# Substitution analysis of a nanobody modelled against phosphopantothenoylcysteine decarboxylase

The target was a metazoan phosphopantothenoylcysteine decarboxylase: MVNVLIGCTGSVATIKLPNLINMLKESHKDLKSNIEVRIVVTEAAKHFISKNELPSNIIVYEDADEWSAWSKRGDPVLHIELGKWAHIFLIAPLDANTLAKISNGYCDNLLTCVARAWERRKPLIFCPAMNSRMYEHPLTSKQICQLKTWGYYLVPVVEKTLMCGDTGTGAMAEINTIVSTVQTFFT

The starting nanobody, numbered sequentially along its chain, was: QVQLQESGGGLVQAGGSLRLSCAASGTTSGIDYMGWYRQAPGKERELVAGIFRSGGTEYADSVKGRFTISRDNAKNTVYLQMNSLKPEDTAVYYCAVMRIEFTPSGDDYDYWGQGTQVTVSS

In silico complex, binder last:
Amino acid sequence: MVNVLIGCTGSVATIKLPNLINMLKESHKDLKSNIEVRIVVTEAAKHFISKNELPSNIIVYEDADEWSAWSKRGDPVLHIELGKWAHIFLIAPLDANTLAKISNGYCDNLLTCVARAWERRKPLIFCPAMNSRMYEHPLTSKQICQLKTWGYYLVPVVEKTLMCGDTGTGAMAEINTIVSTVQTFFT
Amino acid sequence: QVQLQESGGGLVQAGGSLRLSCAASGTTSGIDYMGWYRQAPGKERELVAGIFRSGGTEYADSVKGRFTISRDNAKNTVYLQMNSLKPEDTAVYYCAVMRIEFTPSGDDYDYWGQGTQVTVSS
Repeated sequence: MVNVLIGCTGSVATIKLPNLINMLKESHKDLKSNIEVRIVVTEAAKHFISKNELPSNIIVYEDADEWSAWSKRGDPVLHIELGKWAHIFLIAPLDANTLAKISNGYCDNLLTCVARAWERRKPLIFCPAMNSRMYEHPLTSKQICQLKTWGYYLVPVVEKTLMCGDTGTGAMAEINTIVSTVQTFFT
Repeated sequence: QVQLQESGGGLVQAGGSLRLSCAASGTTSGIDYMGWYRQAPGKERELVAGIFRSGGTEYADSVKGRFTISRDNAKNTVYLQMNSLKPEDTAVYYCAVMRIEFTPSGDDYDYWGQGTQVTVSS
């Protein structure tokens, strides 16, 4: 059983989440490994995806879930429990704002708290996605390099023209590339 | 394989209102983003408003507070309510739809309407 936590952030690439989930589950059939998927979304990600677009058996966590759990003394800390459950943390898409937060150790929401407490022996795979103007900013390459220095695995951006987005370099990697990268950790 | 039928354009006086609609038909499964772009003579096509299947909306700065986009997912129809119209809103308005194919590649496809003229007189 491979437990994959998928973090989604505020990028239009989040609309591809249903395809990503399907492709990961199809890869289970090819690799003789059972795969369990759970989703954590930032508030910004909810702009692009809602729970009713996903299979009903997929658990989706949001910031309100951490707040509710925290309000009761003695309750498990949700971001710690998610980190213990997950064998692989896949952040797809990783927007510029969340990249900045993670690279600087800022953890003000559920997703970034999971990342801040993530055990580095386990793979964290990140798939940046942002408009080309943000991608070309010098901070972007610096912050990507910081995550790579920590041993996290980059799936590089591609050049793509989107009707609902910008033209140029900064789009999230193709779904099949992301899935192939995740599959390298299925052993 | 997606056909778009636009309606609601026309001539209106400054300060007036128009409501555009665009119905998608054909292969409608996987339609996510729906929206409106406009092109005035001698200018590039620009985003006016868009809406995702989730209900998330985006607007050009020039129309915020005056225009409202909405959609009916059951009818695959997108609407643009345009209030407080100005002469600078004069343009051809194009319906835009993005469909995401549910395949291993996850390809997306863009579809455009033929355009409807909106003319705002002073």

All structures and effects on binding were predicted computationally rather than measured.

## 1. p.Asp32Asn, p.Glu101Asp and p.Phe102Thr

In the starting design, the first template, CDR1 residue Asp32 rested on target Ile15, near the like-charged Glu53. In CDR3, the backbone of Glu101 hydrogen-bonded to target Asn19, and Phe102 covered Pro18, Asn19 and Asn22.

Predicted affinity fell sharply, and the template was retained. No reliable pose emerged. Shortening Glu101 or removing the aromatic ring may have unsettled CDR3, but the three mutations could not be separated.

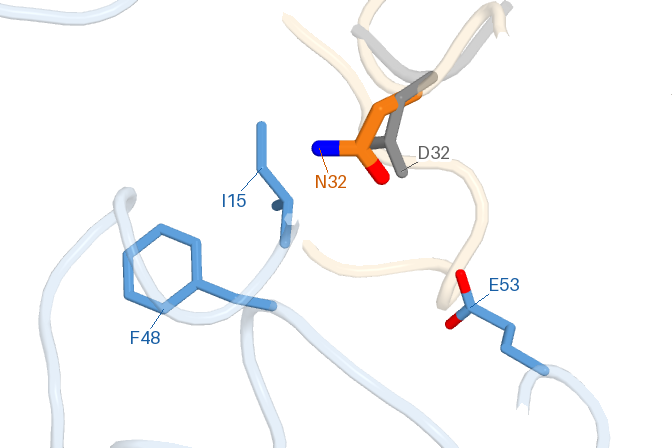
The p.Asp32Asn mutant laid onto the template's pose, with the old side chain gray, the new one orange and target Ile15, Phe48 and Glu53 blue. Each close-up shows one of several predicted models, with close polar atoms joined by dashes; the text counts only contacts that most of the models share.

## 2. p.Tyr33Trp and p.Ser105Thr

Tyr33 in CDR1 lay against the target loop residues Met163 and Cys164, while Ser105 in CDR3 only grazed target Glu174.

The predicted interaction suffered severely, leaving the template unchanged. The mutant could not be placed with confidence. As Ser105 made so little contact, the likelier cause was an indole too bulky for the space beside Met163.

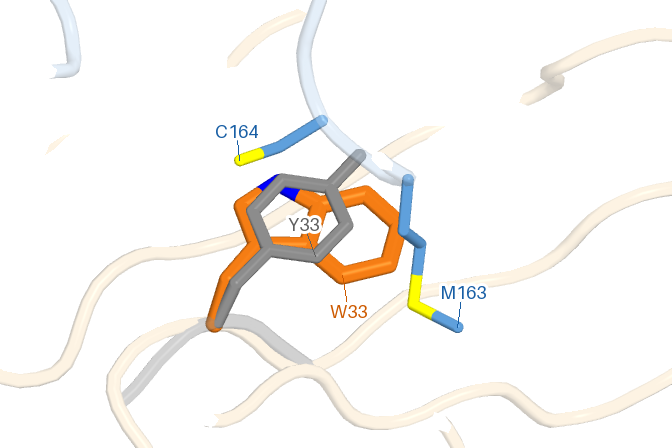
The p.Tyr33Trp mutant on the template's pose, with target Met163 and Cys164.

## 3. p.Ile100Thr and p.Pro104Leu

Both CDR3 residues made hydrophobic contacts with helical target residues, Ile100 with Ile15 and Pro104 with Met23.

Modelled with the target, this mutant was seemingly a far weaker binder and was discarded. Its pose was uncertain. Threonine would bring a hydroxyl into a nonpolar contact, and losing proline could loosen the loop; either might have contributed.

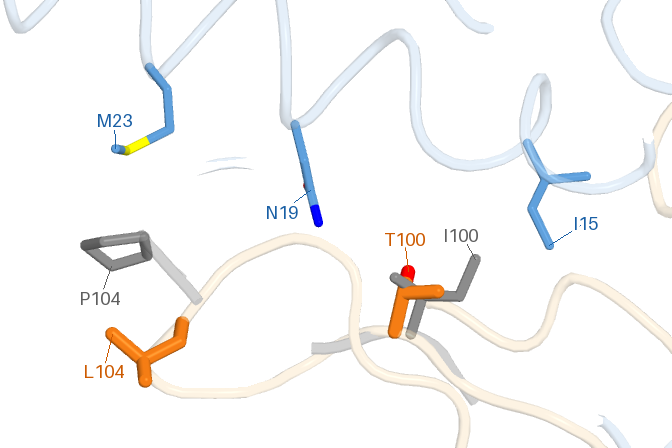
The p.Pro104Leu and p.Ile100Thr mutations on the template's pose, with target Ile15, Asn19 and Met23.

## 4. p.Gly56His and p.Ile100Val

Gly56 in CDR2 brushed target His47, and Ile100 sat against target Ile15.

Predicted affinity was markedly down, so the template stood. No dependable complex was obtained. Valine preserves hydrophobicity but has less reach, while histidine may have crowded His47 or resisted a backbone conformation that favors glycine.

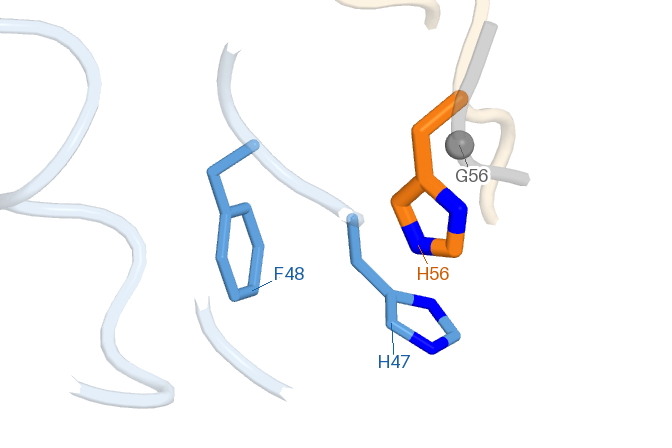
The p.Gly56His mutation, with target His47 and Phe48.

## 5. p.Asp32Asn, p.Phe102Thr and p.Pro104Arg

In the template, Asp32 touched target Ile15 near Glu53, Phe102 spanned target Pro18, Asn19 and Asn22, and Pro104 met target Met23.

The predicted interaction benefited, and this mutant became the template. Asn32 kept the Ile15 contact without the like-charge pairing. Thr102 only skimmed Asn19, Arg104 lay against Met23, and binder Asp108 gained packing against target Lys16. Relief of repulsion and the long aliphatic stem of arginine plausibly helped, although neither was tested alone. Because mutant 1 shared two of these mutations, its decline pointed to p.Glu101Asp or to the absence of Arg104.

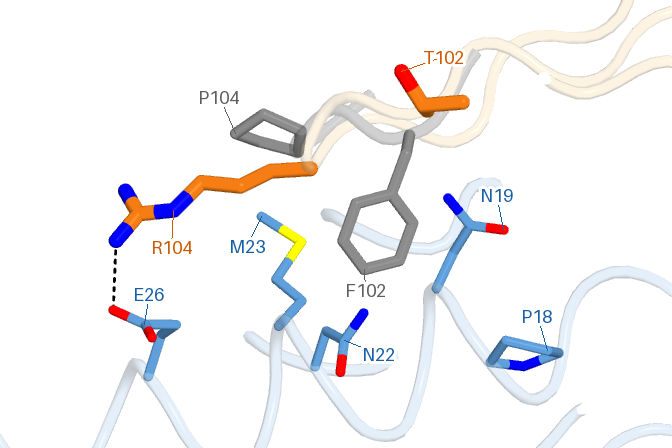
The p.Pro104Arg and p.Phe102Thr mutations, with target Pro18, Asn19, Asn22, Met23 and Glu26.

## 6. p.Phe52Tyr and p.Arg53Lys

Phe52 in CDR2 occupied a largely hydrophobic patch formed by target Val12, Ile15, His47 and Phe48. Binder Arg53 made only slight contact with target Glu53.

In the modelled complex, the mutant appeared to be a stronger binder, and both mutations were carried forward in the new template. Tyr52 preserved the ring's contacts, and Lys53 packed against target Glu53. Lysine may have fitted better beside this acidic residue, but no salt bridge was seen, and the tyrosine could equally have contributed.

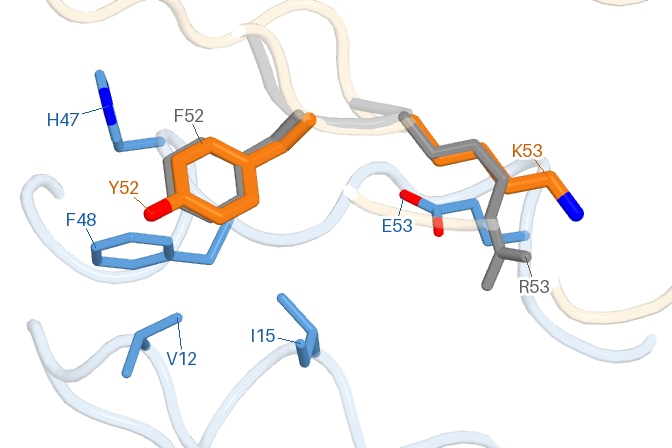
The p.Phe52Tyr and p.Arg53Lys mutations, with target Val12, Ile15, His47, Phe48 and Glu53.

## 7. p.Tyr33Trp, p.Tyr52Ile and p.Ser105Asp

Tyr33 contacted target Met163, Tyr52 filled the patch around target Ile15 and Phe48, and Ser105 lay at the edge of target Met23 and Ile175.

Computed affinity dropped steeply, and the template was kept. No credible pose was found. Isoleucine probably could not cover the patch as a flat ring did, but Trp33 had already accompanied a large decline, and Asp105 added charge near nonpolar residues.

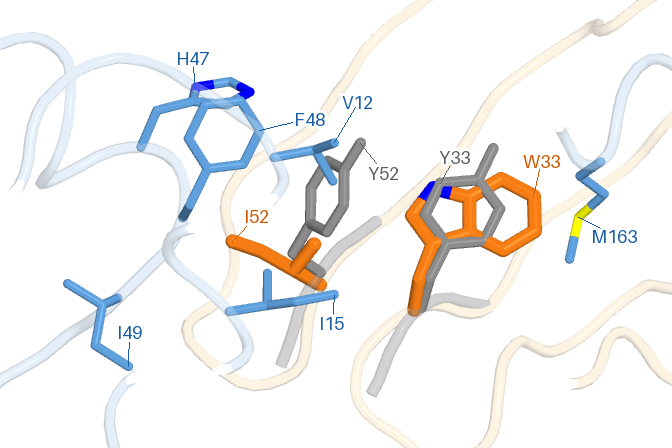
The p.Tyr52Ile and p.Tyr33Trp mutations on the template's pose, with target Val12, Ile15, His47, Phe48, Ile49 and Met163.

## 8. p.Tyr33Asn and p.Ala96Gly

Tyr33 and Ala96, at the base of CDR3, both pressed against target Met163.

The expected interaction suffered greatly, and neither mutation was adopted. The binding mode was unresolved. Both mutations removed nonpolar surface from around the methionine. With the tryptophan mutants, this suggested that position 33 needed a ring of about tyrosine's size, although it was never varied alone.

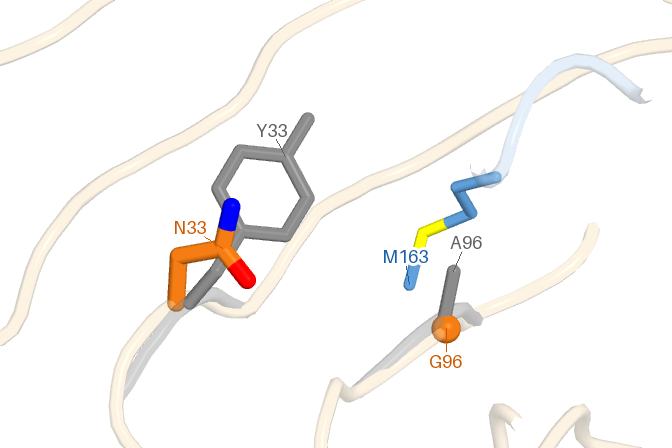
The p.Tyr33Asn and p.Ala96Gly mutations on the template's pose, with target Met163.

## 9. p.Ser54Thr, p.Arg104His and p.Ser105Asp

Ser54 in CDR2 hydrogen-bonded to the backbone of target His47 and nestled against Phe48 and Ile49. Arg104 rested on target Met23, and Ser105 grazed Met23 and Ile175.

This mutant was modelled as a much weaker binder and was set aside. Thr54 kept the serine's contacts, but His104 scarcely reached Asn19 and Met23, and Asp105 only brushed Met23, Ile175 and Asn176. Binder Tyr52 also lost target Ile15, and binder Lys53 lost target Glu53. The extra methyl at position 54 may have displaced CDR2 while the CDR3 tip loosened its hold.

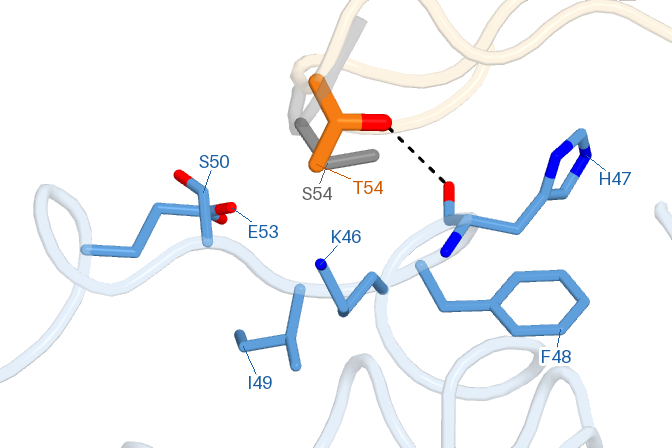
The p.Ser54Thr mutation, with target Lys46, His47, Phe48, Ile49, Ser50 and Glu53.

## 10. p.Ile100Pro and p.Ser105Asp

Ile100 lay on target Ile15, whereas Ser105 was only marginally in contact with target Met23 and Ile175.

Predicted affinity was far lower, and the template remained. The model yielded no trustworthy pose. Proline shortens the side chain's reach and constrains the backbone just before the hydrogen bond made by Glu101. The result fitted a need for isoleucine's full reach, but Asp105, common to mutants 7 and 9, was also suspect.

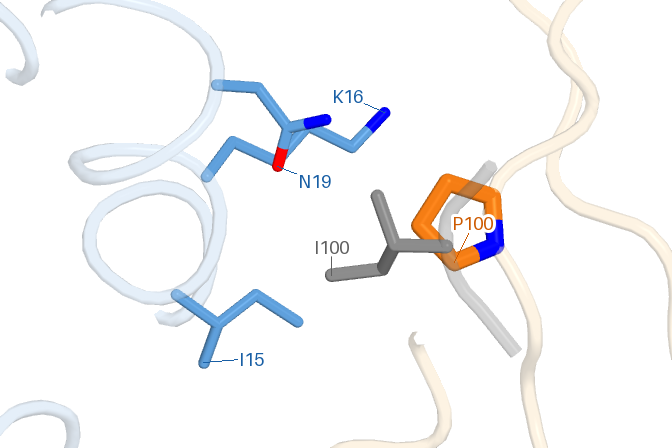
The p.Ile100Pro mutant on the template's pose, with target Ile15, Lys16 and Asn19.

## 11. p.Thr57Leu and p.Glu101Ser

Thr57 in CDR2 lightly touched target His47, and Glu101 bonded through its backbone to target Asn19.

The predicted interaction suffered, and the template was retained. Leu57 remained peripheral and Ser101 kept the backbone hydrogen bond, so the local contacts did not explain the decline. Binder Asp108 lost its packing against target Lys16, hinting at an indirect shift in CDR3.

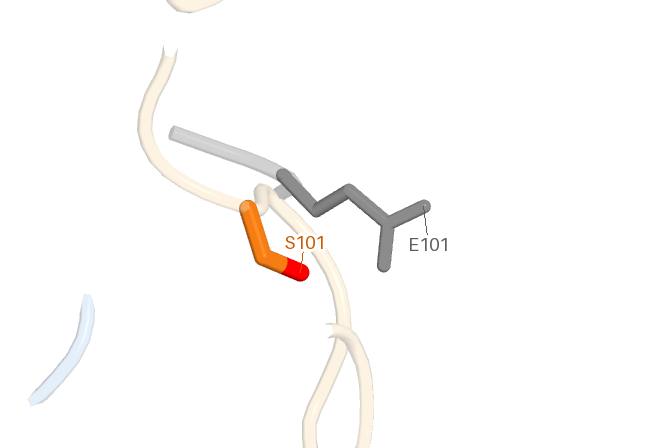
The p.Glu101Ser mutation, with no target residue near enough to be drawn.

## 12. p.Ser105Gln, p.Gly106Ala and p.Asp110Asn

Within CDR3, Ser105 skirted target Met23 and Ile175, the Gly106 backbone hydrogen-bonded to target Lys16, and Asp110 abutted target Met163.

Modelled in complex, the mutant seemed about the same as a binder and did not replace the template. Gln105 stayed marginal, Asn110 still met Met163, and Ala106 kept the hydrogen bond while adding contacts with Asn19 and Ile175. These positions apparently tolerated neutral replacements, though opposing effects could have cancelled.

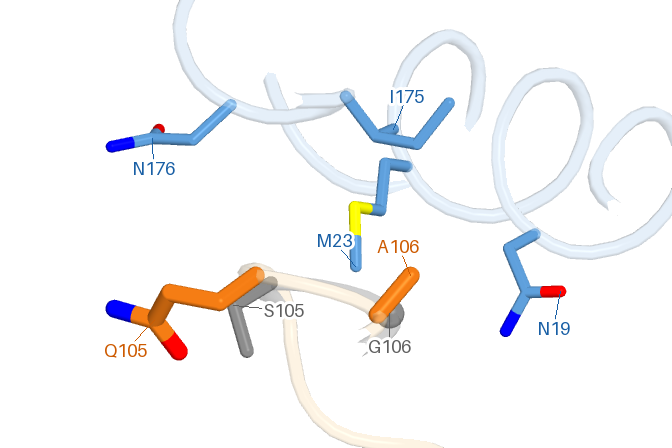
The p.Gly106Ala and p.Ser105Gln mutations, with target Asn19, Met23, Ile175 and Asn176.

## 13. p.Ser54Asp, p.Thr102Val and p.Asp108Ser

Ser54 bonded to the target His47 backbone beside Phe48 and Ile49, and Thr102 skimmed target Asn19. Asp108 in CDR3 packed against target Lys16 and formed salt bridges with Lys16 and Lys160.

Computed affinity was heavily reduced, and the mutant was discarded. Its placement was unreliable. Serine could not replace the charge shared between the two lysines, and aspartate at position 54 would ordinarily be unable to donate a side-chain hydrogen bond. Either seemed a likelier cause than the peripheral valine.

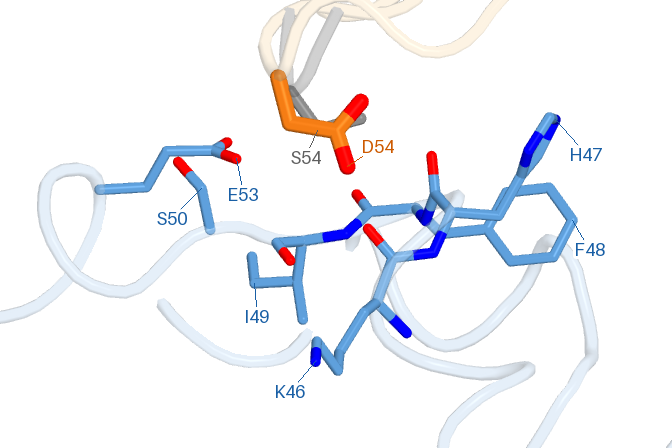
The p.Ser54Asp mutant on the template's pose, with target Lys46, His47, Phe48, Ile49, Ser50 and Glu53.

## 14. p.Gly56Gln and p.Asp108Glu

Gly56 lay just within reach of target His47, while Asp108 bridged target Lys16 and Lys160.

The predicted interaction suffered badly, and the template stood. No convincing pose was produced. Glutamate preserved the charge, but its extra methylene may have misplaced the carboxylate. Alternatively, position 56 may have been intolerant of a side chain, as mutant 4 had hinted.

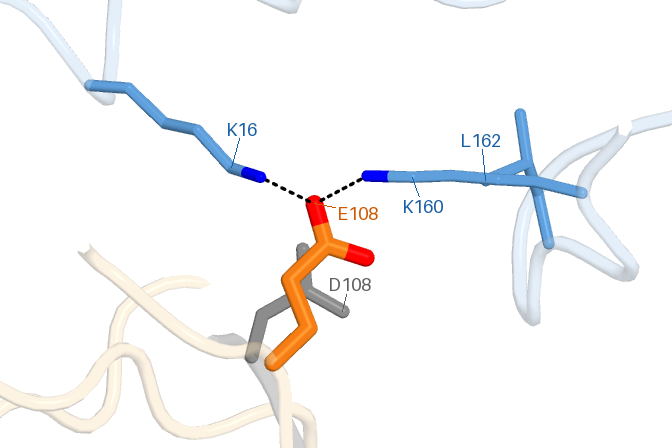
The p.Asp108Glu mutation, with target Lys16, Lys160 and Leu162.

## 15. p.Gly56Asn, p.Thr57Phe and p.Arg104Pro

Gly56 and Thr57 both brushed target His47, and Arg104 lay along target Met23.

In the model, this mutant was seemingly a far weaker binder and was not adopted. Asn56 gained packing against His47 and a hydrogen bond to its backbone, Phe57 remained peripheral, and Pro104 hardly reached Met23. Meanwhile, binder Tyr52 and Met98 lost target Ile15, and binder Ser54 lost Phe48. The new bond may have come at the expense of hydrophobic packing, although the loss of Arg104 could also have mattered.

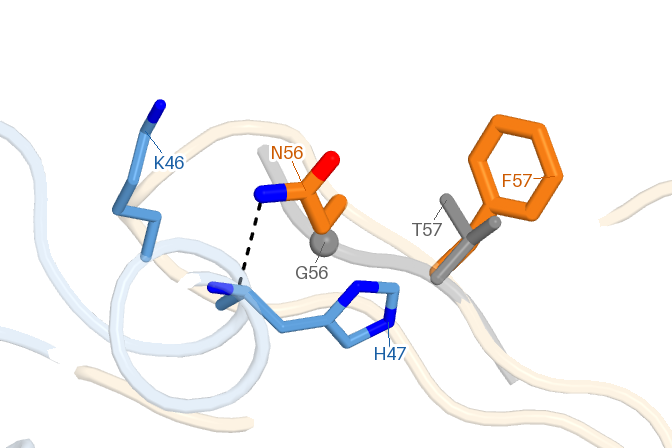
The p.Gly56Asn and p.Thr57Phe mutations, with target Lys46 and His47.

## Best design and requirements of the target

Mutant 6 was the best design, with a confidently modelled interface and far better predicted binding than the starting nanobody. It carried p.Asp32Asn, p.Phe52Tyr, p.Arg53Lys, p.Phe102Thr and p.Pro104Arg.

Its sequence was: QVQLQESGGGLVQAGGSLRLSCAASGTTSGINYMGWYRQAPGKERELVAGIYKSGGTEYADSVKGRFTISRDNAKNTVYLQMNSLKPEDTAVYYCAVMRIETTRSGDDYDYWGQGTQVTVSS

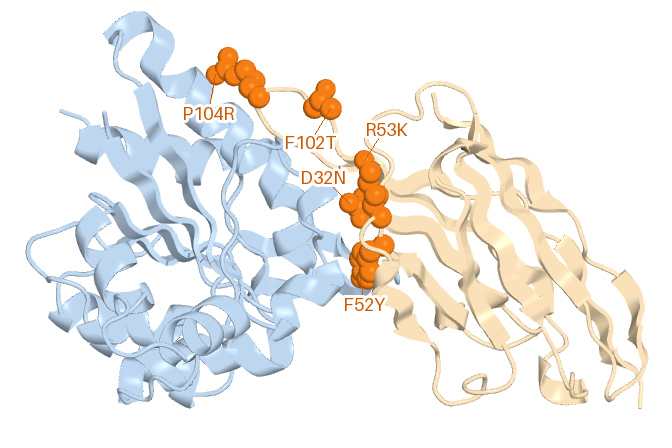
The final complex, with the target pale blue, the binder pale orange and side chains differing from the start as orange spheres.

Although no mutation was tested alone, the predictions favored close packing on two largely hydrophobic target sites. The patch of Val12, Ile15, His47 and Phe48 suited an aromatic ring at binder position 52, with Met98, Ile100 and a neutral Asn32 also meeting Ile15. Target Met163 was surrounded by binder Tyr33, Tyr37, Ala96, Asp110 and Trp112, and appeared to prefer tyrosine at position 33.

Around these sites, the predictions favored a short acidic side chain at binder position 108 for target Lys16 and Lys160, and serine at 54 for the His47 backbone. They also favored lysine at 53 beside target Glu53 and a long arginine at 104 over Met23. The backbones of binder Glu101 and Gly106 supplied hydrogen bonds to target Asn19 and Lys16, respectively.

The predictions argued against resizing binder Tyr33, shortening Ile100, replacing Ser54 or Asp108 even conservatively, giving Gly56 a side chain, or placing aspartate at 105. They also cautioned against new peripheral contacts gained at the cost of packing on target Ile15 and Phe48.